# Minibinder variants against a Streptomycetaceae cyclic nucleotide-binding domain-containing protein

The target is a cyclic nucleotide-binding domain-containing protein from Streptomycetaceae.

Target sequence: MSRPGPVPSTGLIGSLPPGHRERLLTLAHEVDHPALTRLFEEGGRADRFWIVRTGTVALDIHLPGRGPAVVETIGAGGLVGWSWLCPPHEWHLGAETRSQVEAWQFDAAEVRAVCAAHPEFGLPLVTLVAETIGRRLRATRTRLLDLYGPQPGAPSP

Starting binder sequence: HSDDKYMEEEVKEIVELLMKEAGVDSKEKFDRLVKGLVKFFRGSLKMSEPEYEKLIKLTADVLKLSEEKAEAAIVEITANFS

Backbone model:
């Protein structure tokens, strides 16, 4: 198949140096999913992960007696799932496409093995994953504190 | 596992932050809320609806939030852990 359009300039993929990005993508399997496709469930084995090329993926959590609630959305260049990186390699959230999604899919064990064998590649990648987690944590703390104060710019109906 | 320990520490930091914002200084309330949130994070699929309702009420009480905002907080806290 011909190459799809350009690699996104945003998210984790856009932050990698071009050589590291090229090396990472050699490990990818390109996938295409319609909207409302469940990529993984809470409690499942984190043996794969994705980087979004086009479209949007929602991360969700089961609320007992209420069903799923969306906790985050991931767009182009973004990493879908990071629980594969560290033991026990188990998903703590679910993930489902919100639109038609084109993505790069990765075998987690293969990526871990390449990172272990090639620290010059592995360190920048793991650093970017850690930076992604840090940004999400900061956004979480901001939203939590907003529960106590005025909410200027809050969405209106 | 070491992931579980770090995740528990993140919950503690968040609860400490929010209790400070709510003006609540109680080790007993801190310990109860952290325990409930960690249990939810480790297995919301294993938590019954009555247990979850109790967690919402505990969160609302400890953090001085409405039940609606308490549930929003629970969801937001768990967004860190995927």
């Amino acid at each position: 198949m011909s190459r799809p359009g350009p690699v996104p300039s945003t998210g984790l993929i856009g932050s990698l140096p071009p050589g590291h990005r090229e090396r990472l993508l050699t490990l990818a399997h390109e996938v295409d999913h319609p909207a409302l496709t469940r990529l993984f469930e809470e409690g499942g084995r984190a043996d794969r992960f994705w980087i979004v090329r086009t479209g949007t993926v929602a991360l969700d959590i089961h609320l007992p007696g209420r069903g799923p609630a969306v906790v985050e959305t991931i767009g182009a260049g973004g990493l879908v799932g990071w629980s594969w990186l560290c033991p026990p390699h188990e998903w703590h959230l679910g993930a489902e496409t919100r639109s038609q999604v084109e993505a790069w899919q990765f075998d987690a064990a293969e990526v871990r093995a390449v990172c272990a064998a090639h620290p010059e590649f592995g360190l920048p990648l793991v650093t970017l994953v850690a930076e992604t987690i840090g940004r999400r944590l900061r956004a979480t703390r901001t939203r939590l504190l907003d529960l106590y104060g005025p909410q200027p710019g809050a969405p209106s109906p | 596992h070491s992931d579980d320990k770090y995740m528990e520490e993140e919950v503690k930091e968040i609860v400490e932050l929010l209790m400070k914002e709510a003006g609540v200084d109680s080790k007993e309330k801190f310990d109860r809320l952290v325990k409930g949130l960690v249990k939810f994070f480790r297995g919301s699929l294993k938590m019954s609806e009555p247990e979850y309702e109790k967690l919402i009420k505990l969160t609302a009480d400890v953090l001085k939030l409405s039940e609606e905002k308490a549930e929003a907080a629970i969801v937001e806290i768990t967004a860190n852990f995927s």

All structures and binding effects here are computed predictions, not measurements.

## p.Ser44His

The p.Ser44His mutant is predicted to associate with the target about as readily as the starting design, which remains the running best. In a binder loop, Ser44 hydrogen-bonds to target Glu42 and the backbone of target His62. Histidine keeps only the Glu42 bond, and binder Phe41 and Glu49 lose packing against target His92 and Pro64, respectively. The bond to His62 appears dispensable.

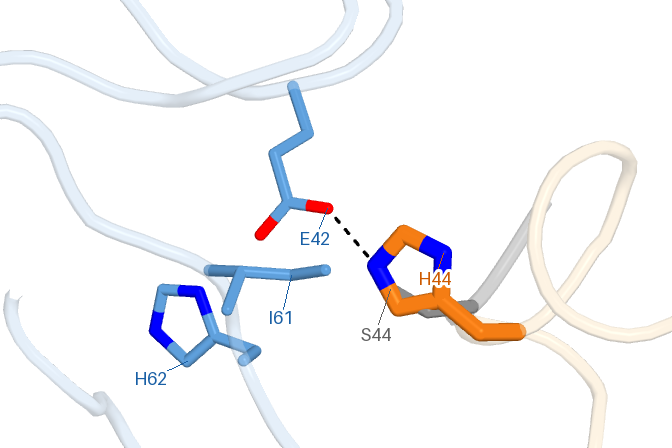
The p.Ser44His site with target Glu42, Ile61 and His62, showing the old side chain in gray, the new in orange and target residues in blue. The close-ups each come from a single predicted structure, whose polar contacts are dashed; the description keeps to bonds found in a majority of the models.

## p.Asp3Tyr

With p.Asp3Tyr, predicted binding comes out stronger than for the running best. Asp3, early in the binder's first helix, only grazes target Pro87 and Pro88, whereas tyrosine lies against target Trp82 and His92. An aromatic ring offers these side chains a broad surface that a short carboxylate lacks, which probably outweighs the packing lost at binder Phe41 and Ala79. The mutation is carried forward.

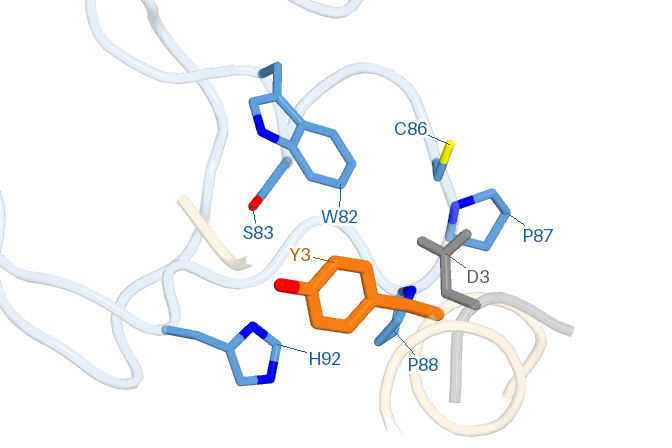
The p.Asp3Tyr site with target Trp82, Pro87, Pro88 and His92.

## p.Ser82Ala

In the modelled complex, p.Ser82Ala is an affinity-neutral change and is not kept. The binder's last residue gives up its side-chain hydrogen bond to target Trp82, but retains backbone bonds to target Trp82 and Ser83 and still rests on Leu93. Binder His1 also gains contact with target Pro88. The serine hydroxyl seems to add little.

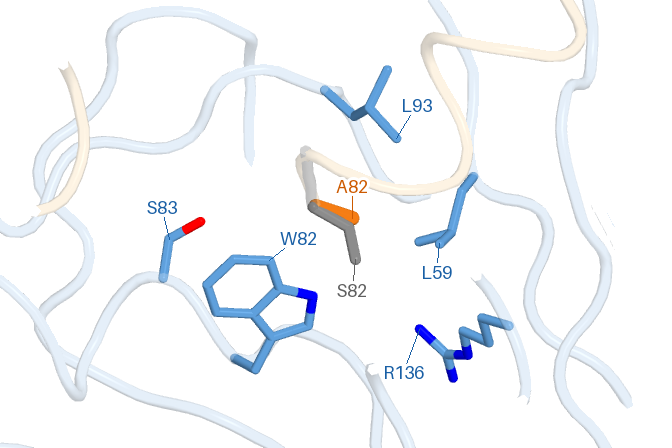
The p.Ser82Ala site with target Trp82, Ser83 and Leu93.

## p.Tyr52Phe/p.Ser82Gln

For p.Tyr52Phe/p.Ser82Gln, the prediction is that binding holds. In the binder's third helix, phenylalanine covers target Leu63, Pro64 and Arg66 as tyrosine does, suggesting that the ring supplies this packing. At the binder's end, the longer glutamine hydrogen-bonds to target Glu72 and Arg136 and adds packing against Leu59 and Trp82, but loses some of serine's bonds to Trp82 and Ser83. These exchanges may cancel, and neither mutation is retained.

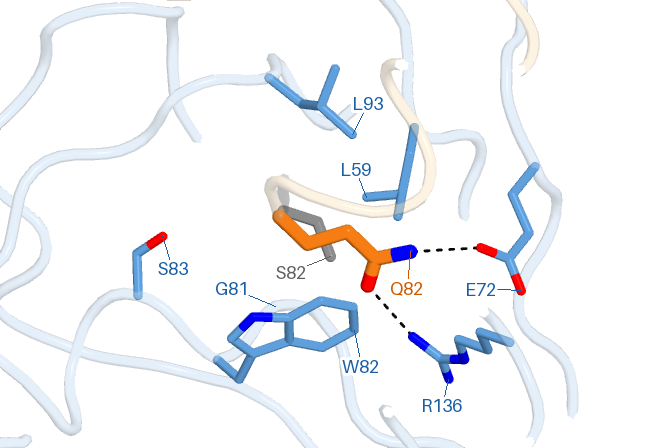
The p.Ser82Gln site with target Leu59, Glu72, Trp82 and Arg136.

## p.Glu10Thr

The p.Glu10Thr mutant is expected to associate more readily than the running best, and replaces it. Glu10, in the binder's first helix, forms a salt bridge with target Arg141 and leans on target Leu137; threonine merely brushes Leu137.

These local losses do not explain the gain. Elsewhere, binder Tyr6 meets target Ile133, binder Ala79 regains target Val71, and binder Asn80 bonds to the backbone of target Leu137. A shorter side chain may let its neighbours settle better, and an exposed salt bridge is often worth little because water competes for both charges.

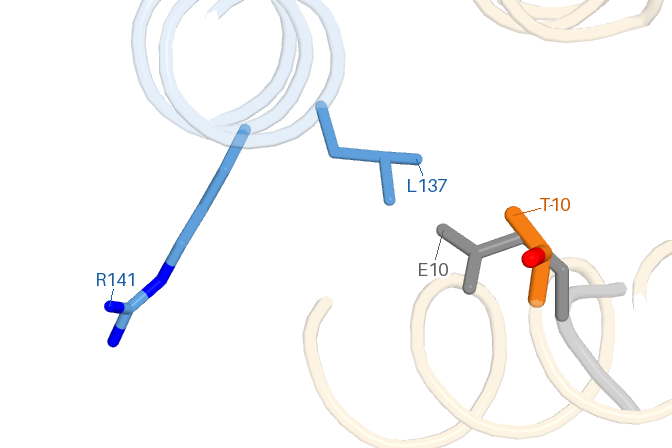
The p.Glu10Thr site with target Leu137 and Arg141.

## p.Asn80Leu

With p.Asn80Leu, computed binding comes out about equal to the running best, so asparagine stays. In the binder's fourth helix, Asn80 hydrogen-bonds to target Thr140 and the backbone of Leu137. Leucine cannot make these bonds and instead packs against target Arg136, Leu137 and Thr140. Binder Glu76 also loses its bond to Thr140, while binder Tyr3 extends its contacts. Added packing plausibly compensates for the lost polar interactions.

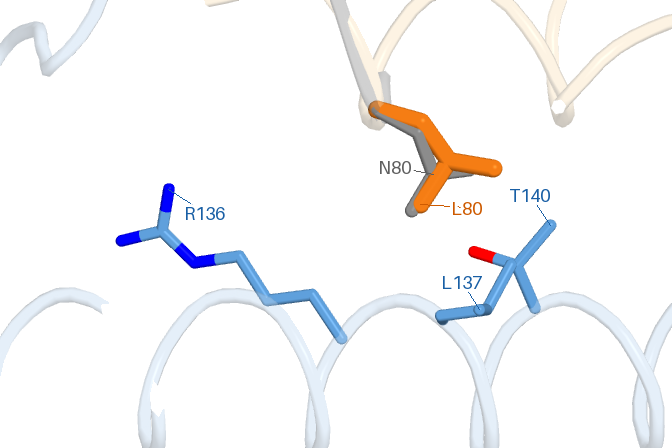
The p.Asn80Leu site with target Arg136, Leu137 and Thr140.

## p.Ala73Leu

In the modelled complex, p.Ala73Leu is an affinity-reducing change and is dropped. Ala73, in the binder's fourth helix, scarcely reaches target Leu144 and Leu147. Leucine contacts both, an apparently good hydrophobic match, but binder Glu76 loses its hydrogen bond and packing with target Thr140. That bond also disappears with p.Asn80Leu at no predicted cost, so it is an incomplete explanation. The extra bulk may disturb how the helices sit together.

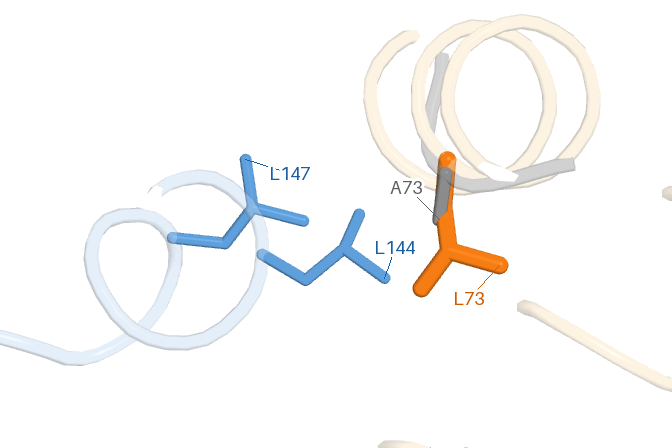
The p.Ala73Leu site with target Leu144 and Leu147.

## p.Tyr6Val

For p.Tyr6Val, the prediction is that binding worsens. Tyr6 extends from the binder's first helix to target Trp82 and Ile133, while valine makes no lasting target contact. Although hydrophobic, valine is probably too short to cover this patch. The running best keeps its tyrosine.

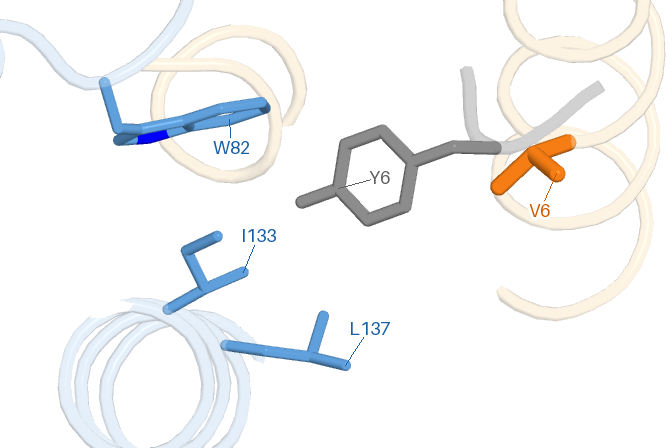
The p.Tyr6Val site with target Trp82, Ile133 and Leu137.

## p.Glu76Asn/p.Phe81Ile

The p.Glu76Asn/p.Phe81Ile mutant is predicted to associate less readily than the running best and is set aside. Binder Glu76 forms a salt bridge with target Arg143 and packs against Thr140 and Leu144. The shorter, neutral asparagine replaces the bridge with a hydrogen bond and loses the Thr140 packing. In the binder's tail, Phe81 skims target Trp82 and His92, and isoleucine skims only Trp82. Nearby, binder Ala79 loses target Val71, and binder Ser82 loses its backbone bond to target Trp82. Either mutation, or both, could be responsible.

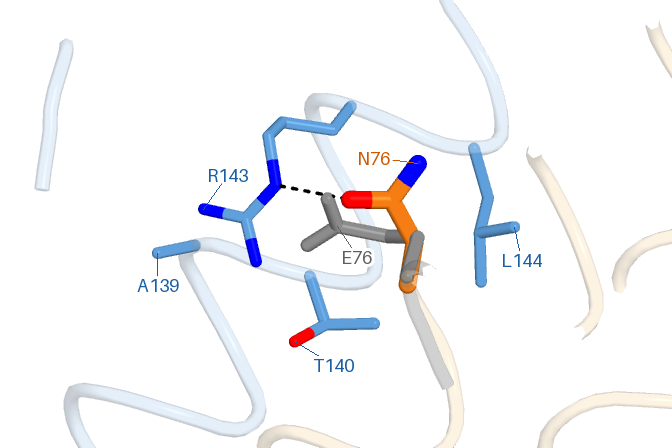
The p.Glu76Asn site with target Thr140, Arg143 and Leu144.

## p.Tyr3Phe

With p.Tyr3Phe, predicted binding comes out level with the running best, which is unchanged. Phenylalanine preserves the packing against target Trp82 and His92, and its backbone bonds to that of target Pro87. This supports the inference that binder position 3 benefits from the ring and has little need for the hydroxyl.

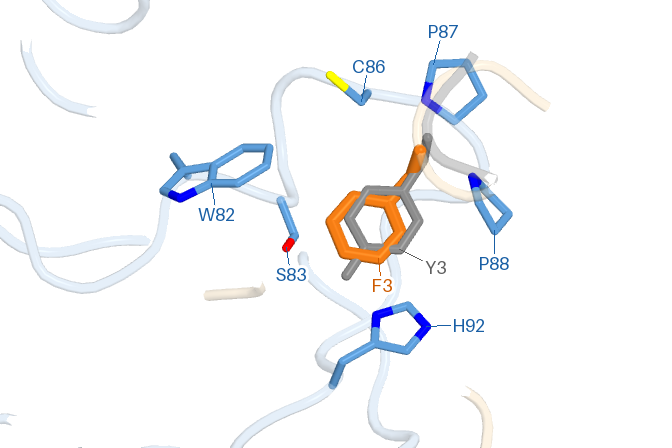
The p.Tyr3Phe site with target Trp82, Pro87 and His92.

## p.Thr78Met

In the computed complex, p.Thr78Met is an affinity-neutral change and is not adopted. Thr78, in the binder's fourth helix, sits against target Ile61, Val71 and Leu93. Methionine keeps Ile61 and Leu93 but trades Val71 for target His92. Its flexible chain seems to find room without offering a net advantage.

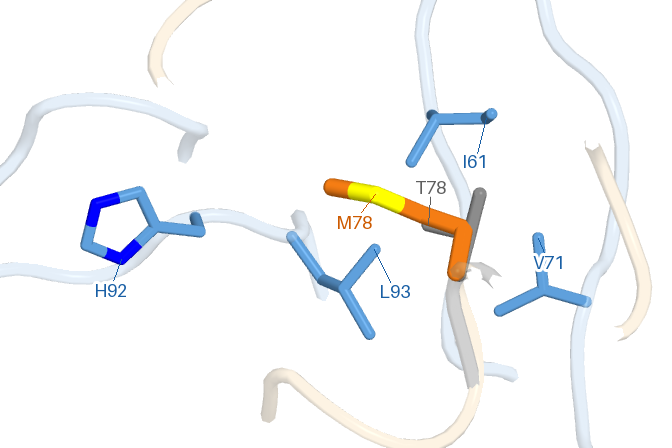
The p.Thr78Met site with target Ile61, Val71, His92 and Leu93.

## p.Leu45His

For p.Leu45His, binding is expected to hold. Binder loop residue Leu45 rests against target Glu42 and His62. Histidine maintains both contacts and adds a hydrogen bond to Glu42, which may only repay the cost of taking polar groups out of water. Leucine stays.

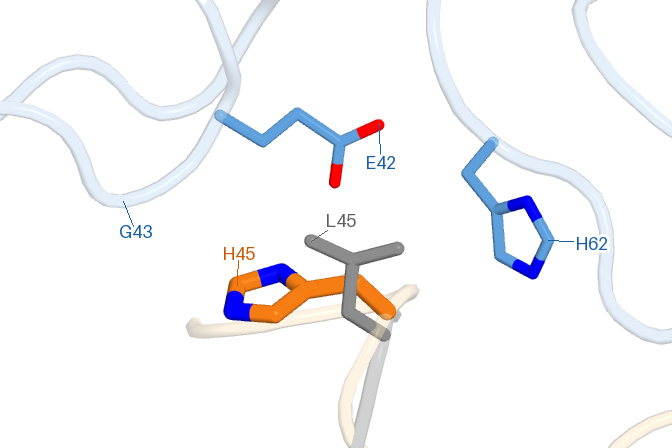
The p.Leu45His site with target Glu42, Gly43 and His62.

## p.Ser2Thr

The p.Ser2Thr mutant is predicted to associate about as readily as the running best and is not carried forward. At the start of the binder's first helix, either residue makes only glancing contact with target Cys86, so the added methyl group appears to have little to engage.

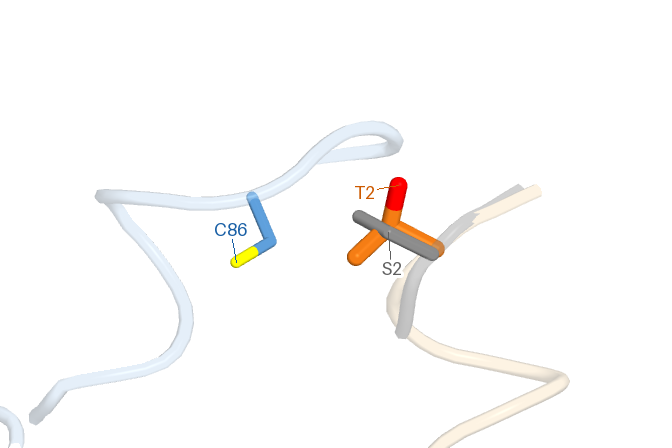
The p.Ser2Thr site with target Cys86.

## p.Leu45Lys/p.Ile77Phe

With p.Leu45Lys/p.Ile77Phe, modelled binding comes out about equal to the running best. Lysine preserves the binder loop's packing against target Glu42 and His62 and adds a salt bridge to target Glu41. In the fourth helix, phenylalanine meets target Leu144, as isoleucine does. Meanwhile, binder Tyr6, Thr78 and Ala79 lose contact with target Ile133, Leu93 and Val71, respectively. These losses may offset the new charge pair, and neither mutation is kept.

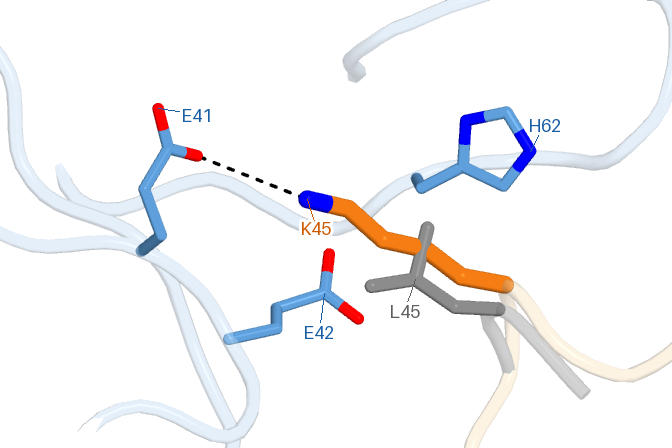
The p.Leu45Lys site with target Glu41, Glu42 and His62.

## p.Ile14Leu/p.Thr78Ala

In the modelled complex, p.Ile14Leu/p.Thr78Ala is an affinity-enhancing change, and both mutations enter the running best. In the binder's first helix, Ile14 contacts target Leu144; leucine, which branches farther from the backbone, also reaches target Leu137. At binder position 78, alanine keeps target Ile61 but relinquishes Val71 and Leu93.

Elsewhere, binder Tyr3 adds packing with target Ser83 and Cys86, and binder Phe41 with target Ile61, while binder Glu76 parts from target Thr140. Reshaping one side chain and trimming another may improve the overall fit, but neither can be credited alone.

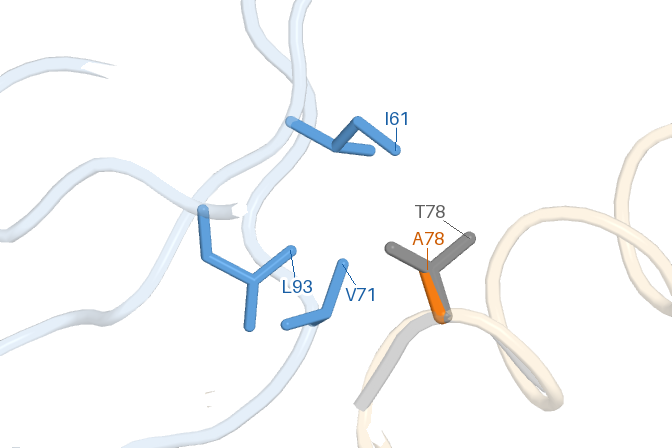
The p.Thr78Ala site with target Ile61, Val71 and Leu93.

## p.Tyr3Phe with binder Leu14 and Ala78

For p.Tyr3Phe in this background, predicted binding again holds. Both rings lie against target Trp82, Ser83, Cys86 and His92, and both residues make a backbone bond to target Pro87. Even with these broader contacts, the hydroxyl appears unnecessary. The running best retains tyrosine.

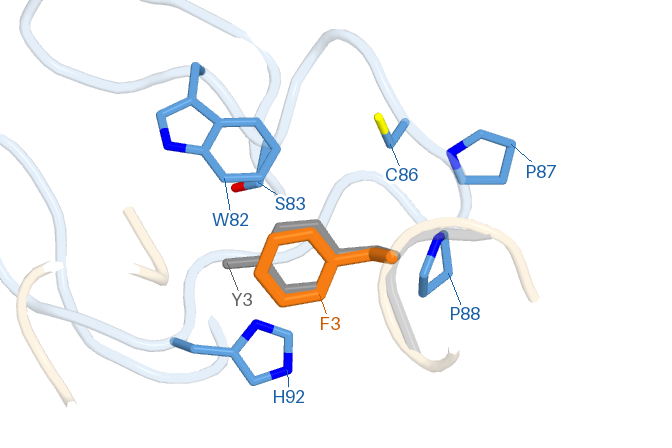
The p.Tyr3Phe site with target Trp82, Ser83, Cys86, Pro87 and His92.

## p.Arg42Tyr/p.Glu76Phe

The p.Arg42Tyr/p.Glu76Phe mutant is expected to associate about as readily as the running best and is not adopted. In the binder's second helix, tyrosine packs against target His92, which Arg42 hardly reaches. Phenylalanine at binder position 76 forfeits the salt bridge to target Arg143, but still lies against Arg143 and Leu144 and adds Leu147. Binder Val75 loses target Ala69. New aromatic packing at either site may make up for the missing bridge.

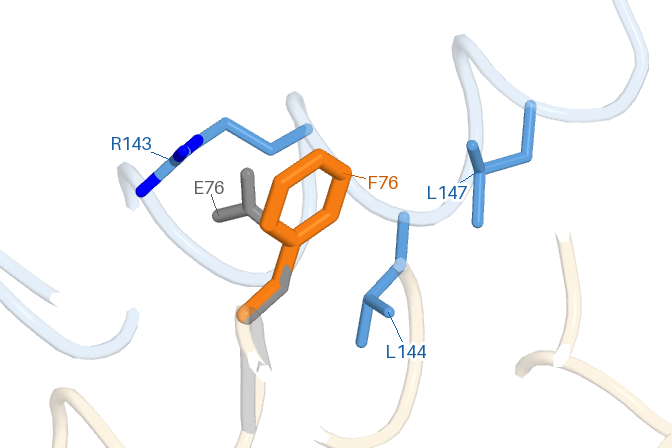
The p.Glu76Phe site with target Arg143, Leu144 and Leu147.

## p.Ser82Asn

With p.Ser82Asn, computed binding comes out much the same as for the running best, so serine stays. Asparagine preserves the binder's terminal backbone bonds to target Trp82 and Ser83 and gains packing against target Leu59, Gly81 and Trp82, but loses the hydrogen bond to target Arg136. As with alanine and glutamine, the identity of this side chain seems to matter little.

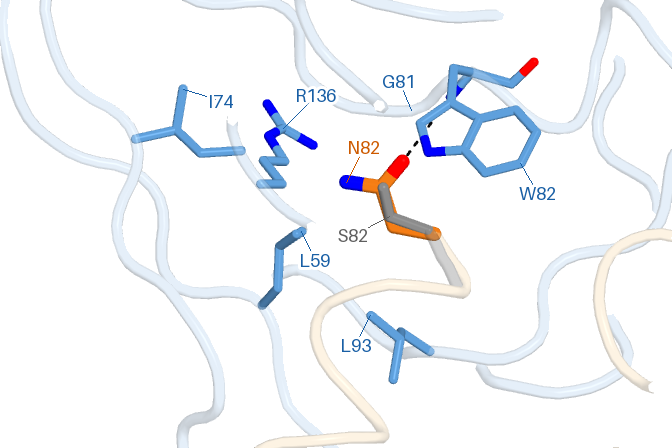
The p.Ser82Asn site with target Leu59, Gly81, Trp82 and Arg136.

## p.Ser44Lys

In the modelled complex, p.Ser44Lys is an affinity-neutral change and is not kept. Lysine exchanges serine's contacts with target Glu42, Ile61 and His62 for a salt bridge to target Glu90. Binder Leu45 and Met47 also lose their packing on the target. Either the bridge compensates, or this binder loop contributes little.

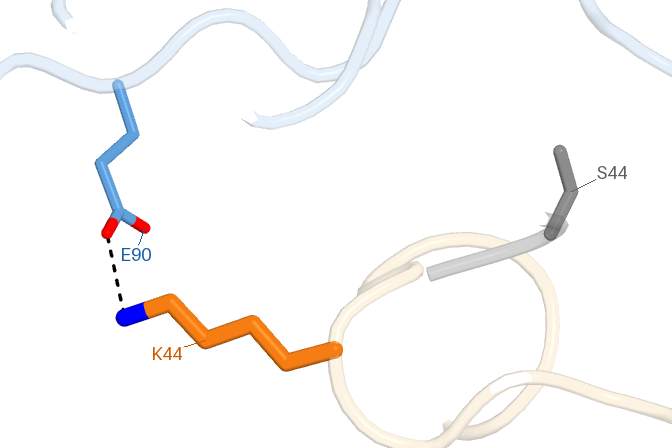
The p.Ser44Lys site with target Glu90, with the old binder superimposed on the new pose.

## The overall best design

The best design carries p.Asp3Tyr/p.Glu10Thr/p.Ile14Leu/p.Thr78Ala. It is predicted to bind far more strongly than the starting design, and its interface is modelled with confidence.

Final binder sequence: HSYDKYMEETVKELVELLMKEAGVDSKEKFDRLVKGLVKFFRGSLKMSEPEYEKLIKLTADVLKLSEEKAEAAIVEIAANFS

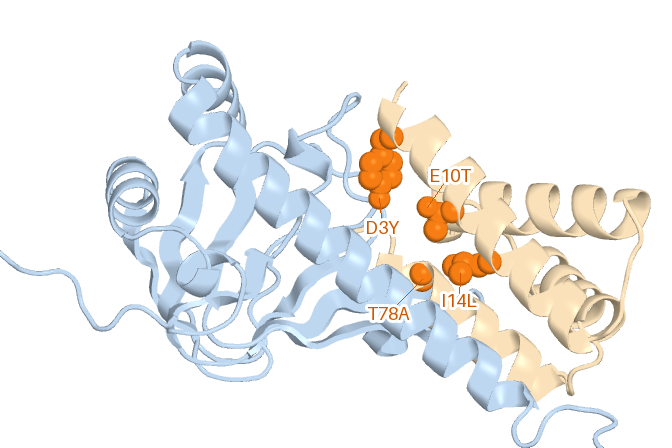
The whole final complex, with the target in pale blue, the binder in pale orange and side chains that differ from the start as orange spheres.

## What this target wants from a binder

The predictions favor aromatic side chains at binder positions 3 and 6, against the target surface around Trp82, His92 and Ile133. Tyrosine and phenylalanine serve about equally at position 3. They also favor threonine over glutamate at position 10, and leucine at 14, facing target Leu137 and Leu144, together with alanine at 78.

Much of the remaining modelled interface is nonpolar. Binder Leu17, Leu18, Leu65 and Ile77 cover the target helix around Leu144 to Tyr148, while binder Phe40, Phe41, Tyr52, Val75 and Ala79 cover target Ile61, Leu63 and Val71. Binder Glu13 pairs with target Arg141, and binder Glu53 and Glu71 with target Arg66. Most of these positions are not varied, so their importance is inferred from contacts alone.

The predictions argue against shortening binder Tyr6 to valine, enlarging Ala73 to leucine, or combining Asn76 with Ile81, although the salt bridge at position 76 can be lost in the mutant carrying Tyr42 and Phe76. Binder positions 2, 44, 45, 80 and 82 tolerate the substitutions tried without a predicted gain. Overall, the models appear to favor aromatic coverage near target Trp82 and well-fitting helices over additional hydrogen bonds or salt bridges from the binder's loops.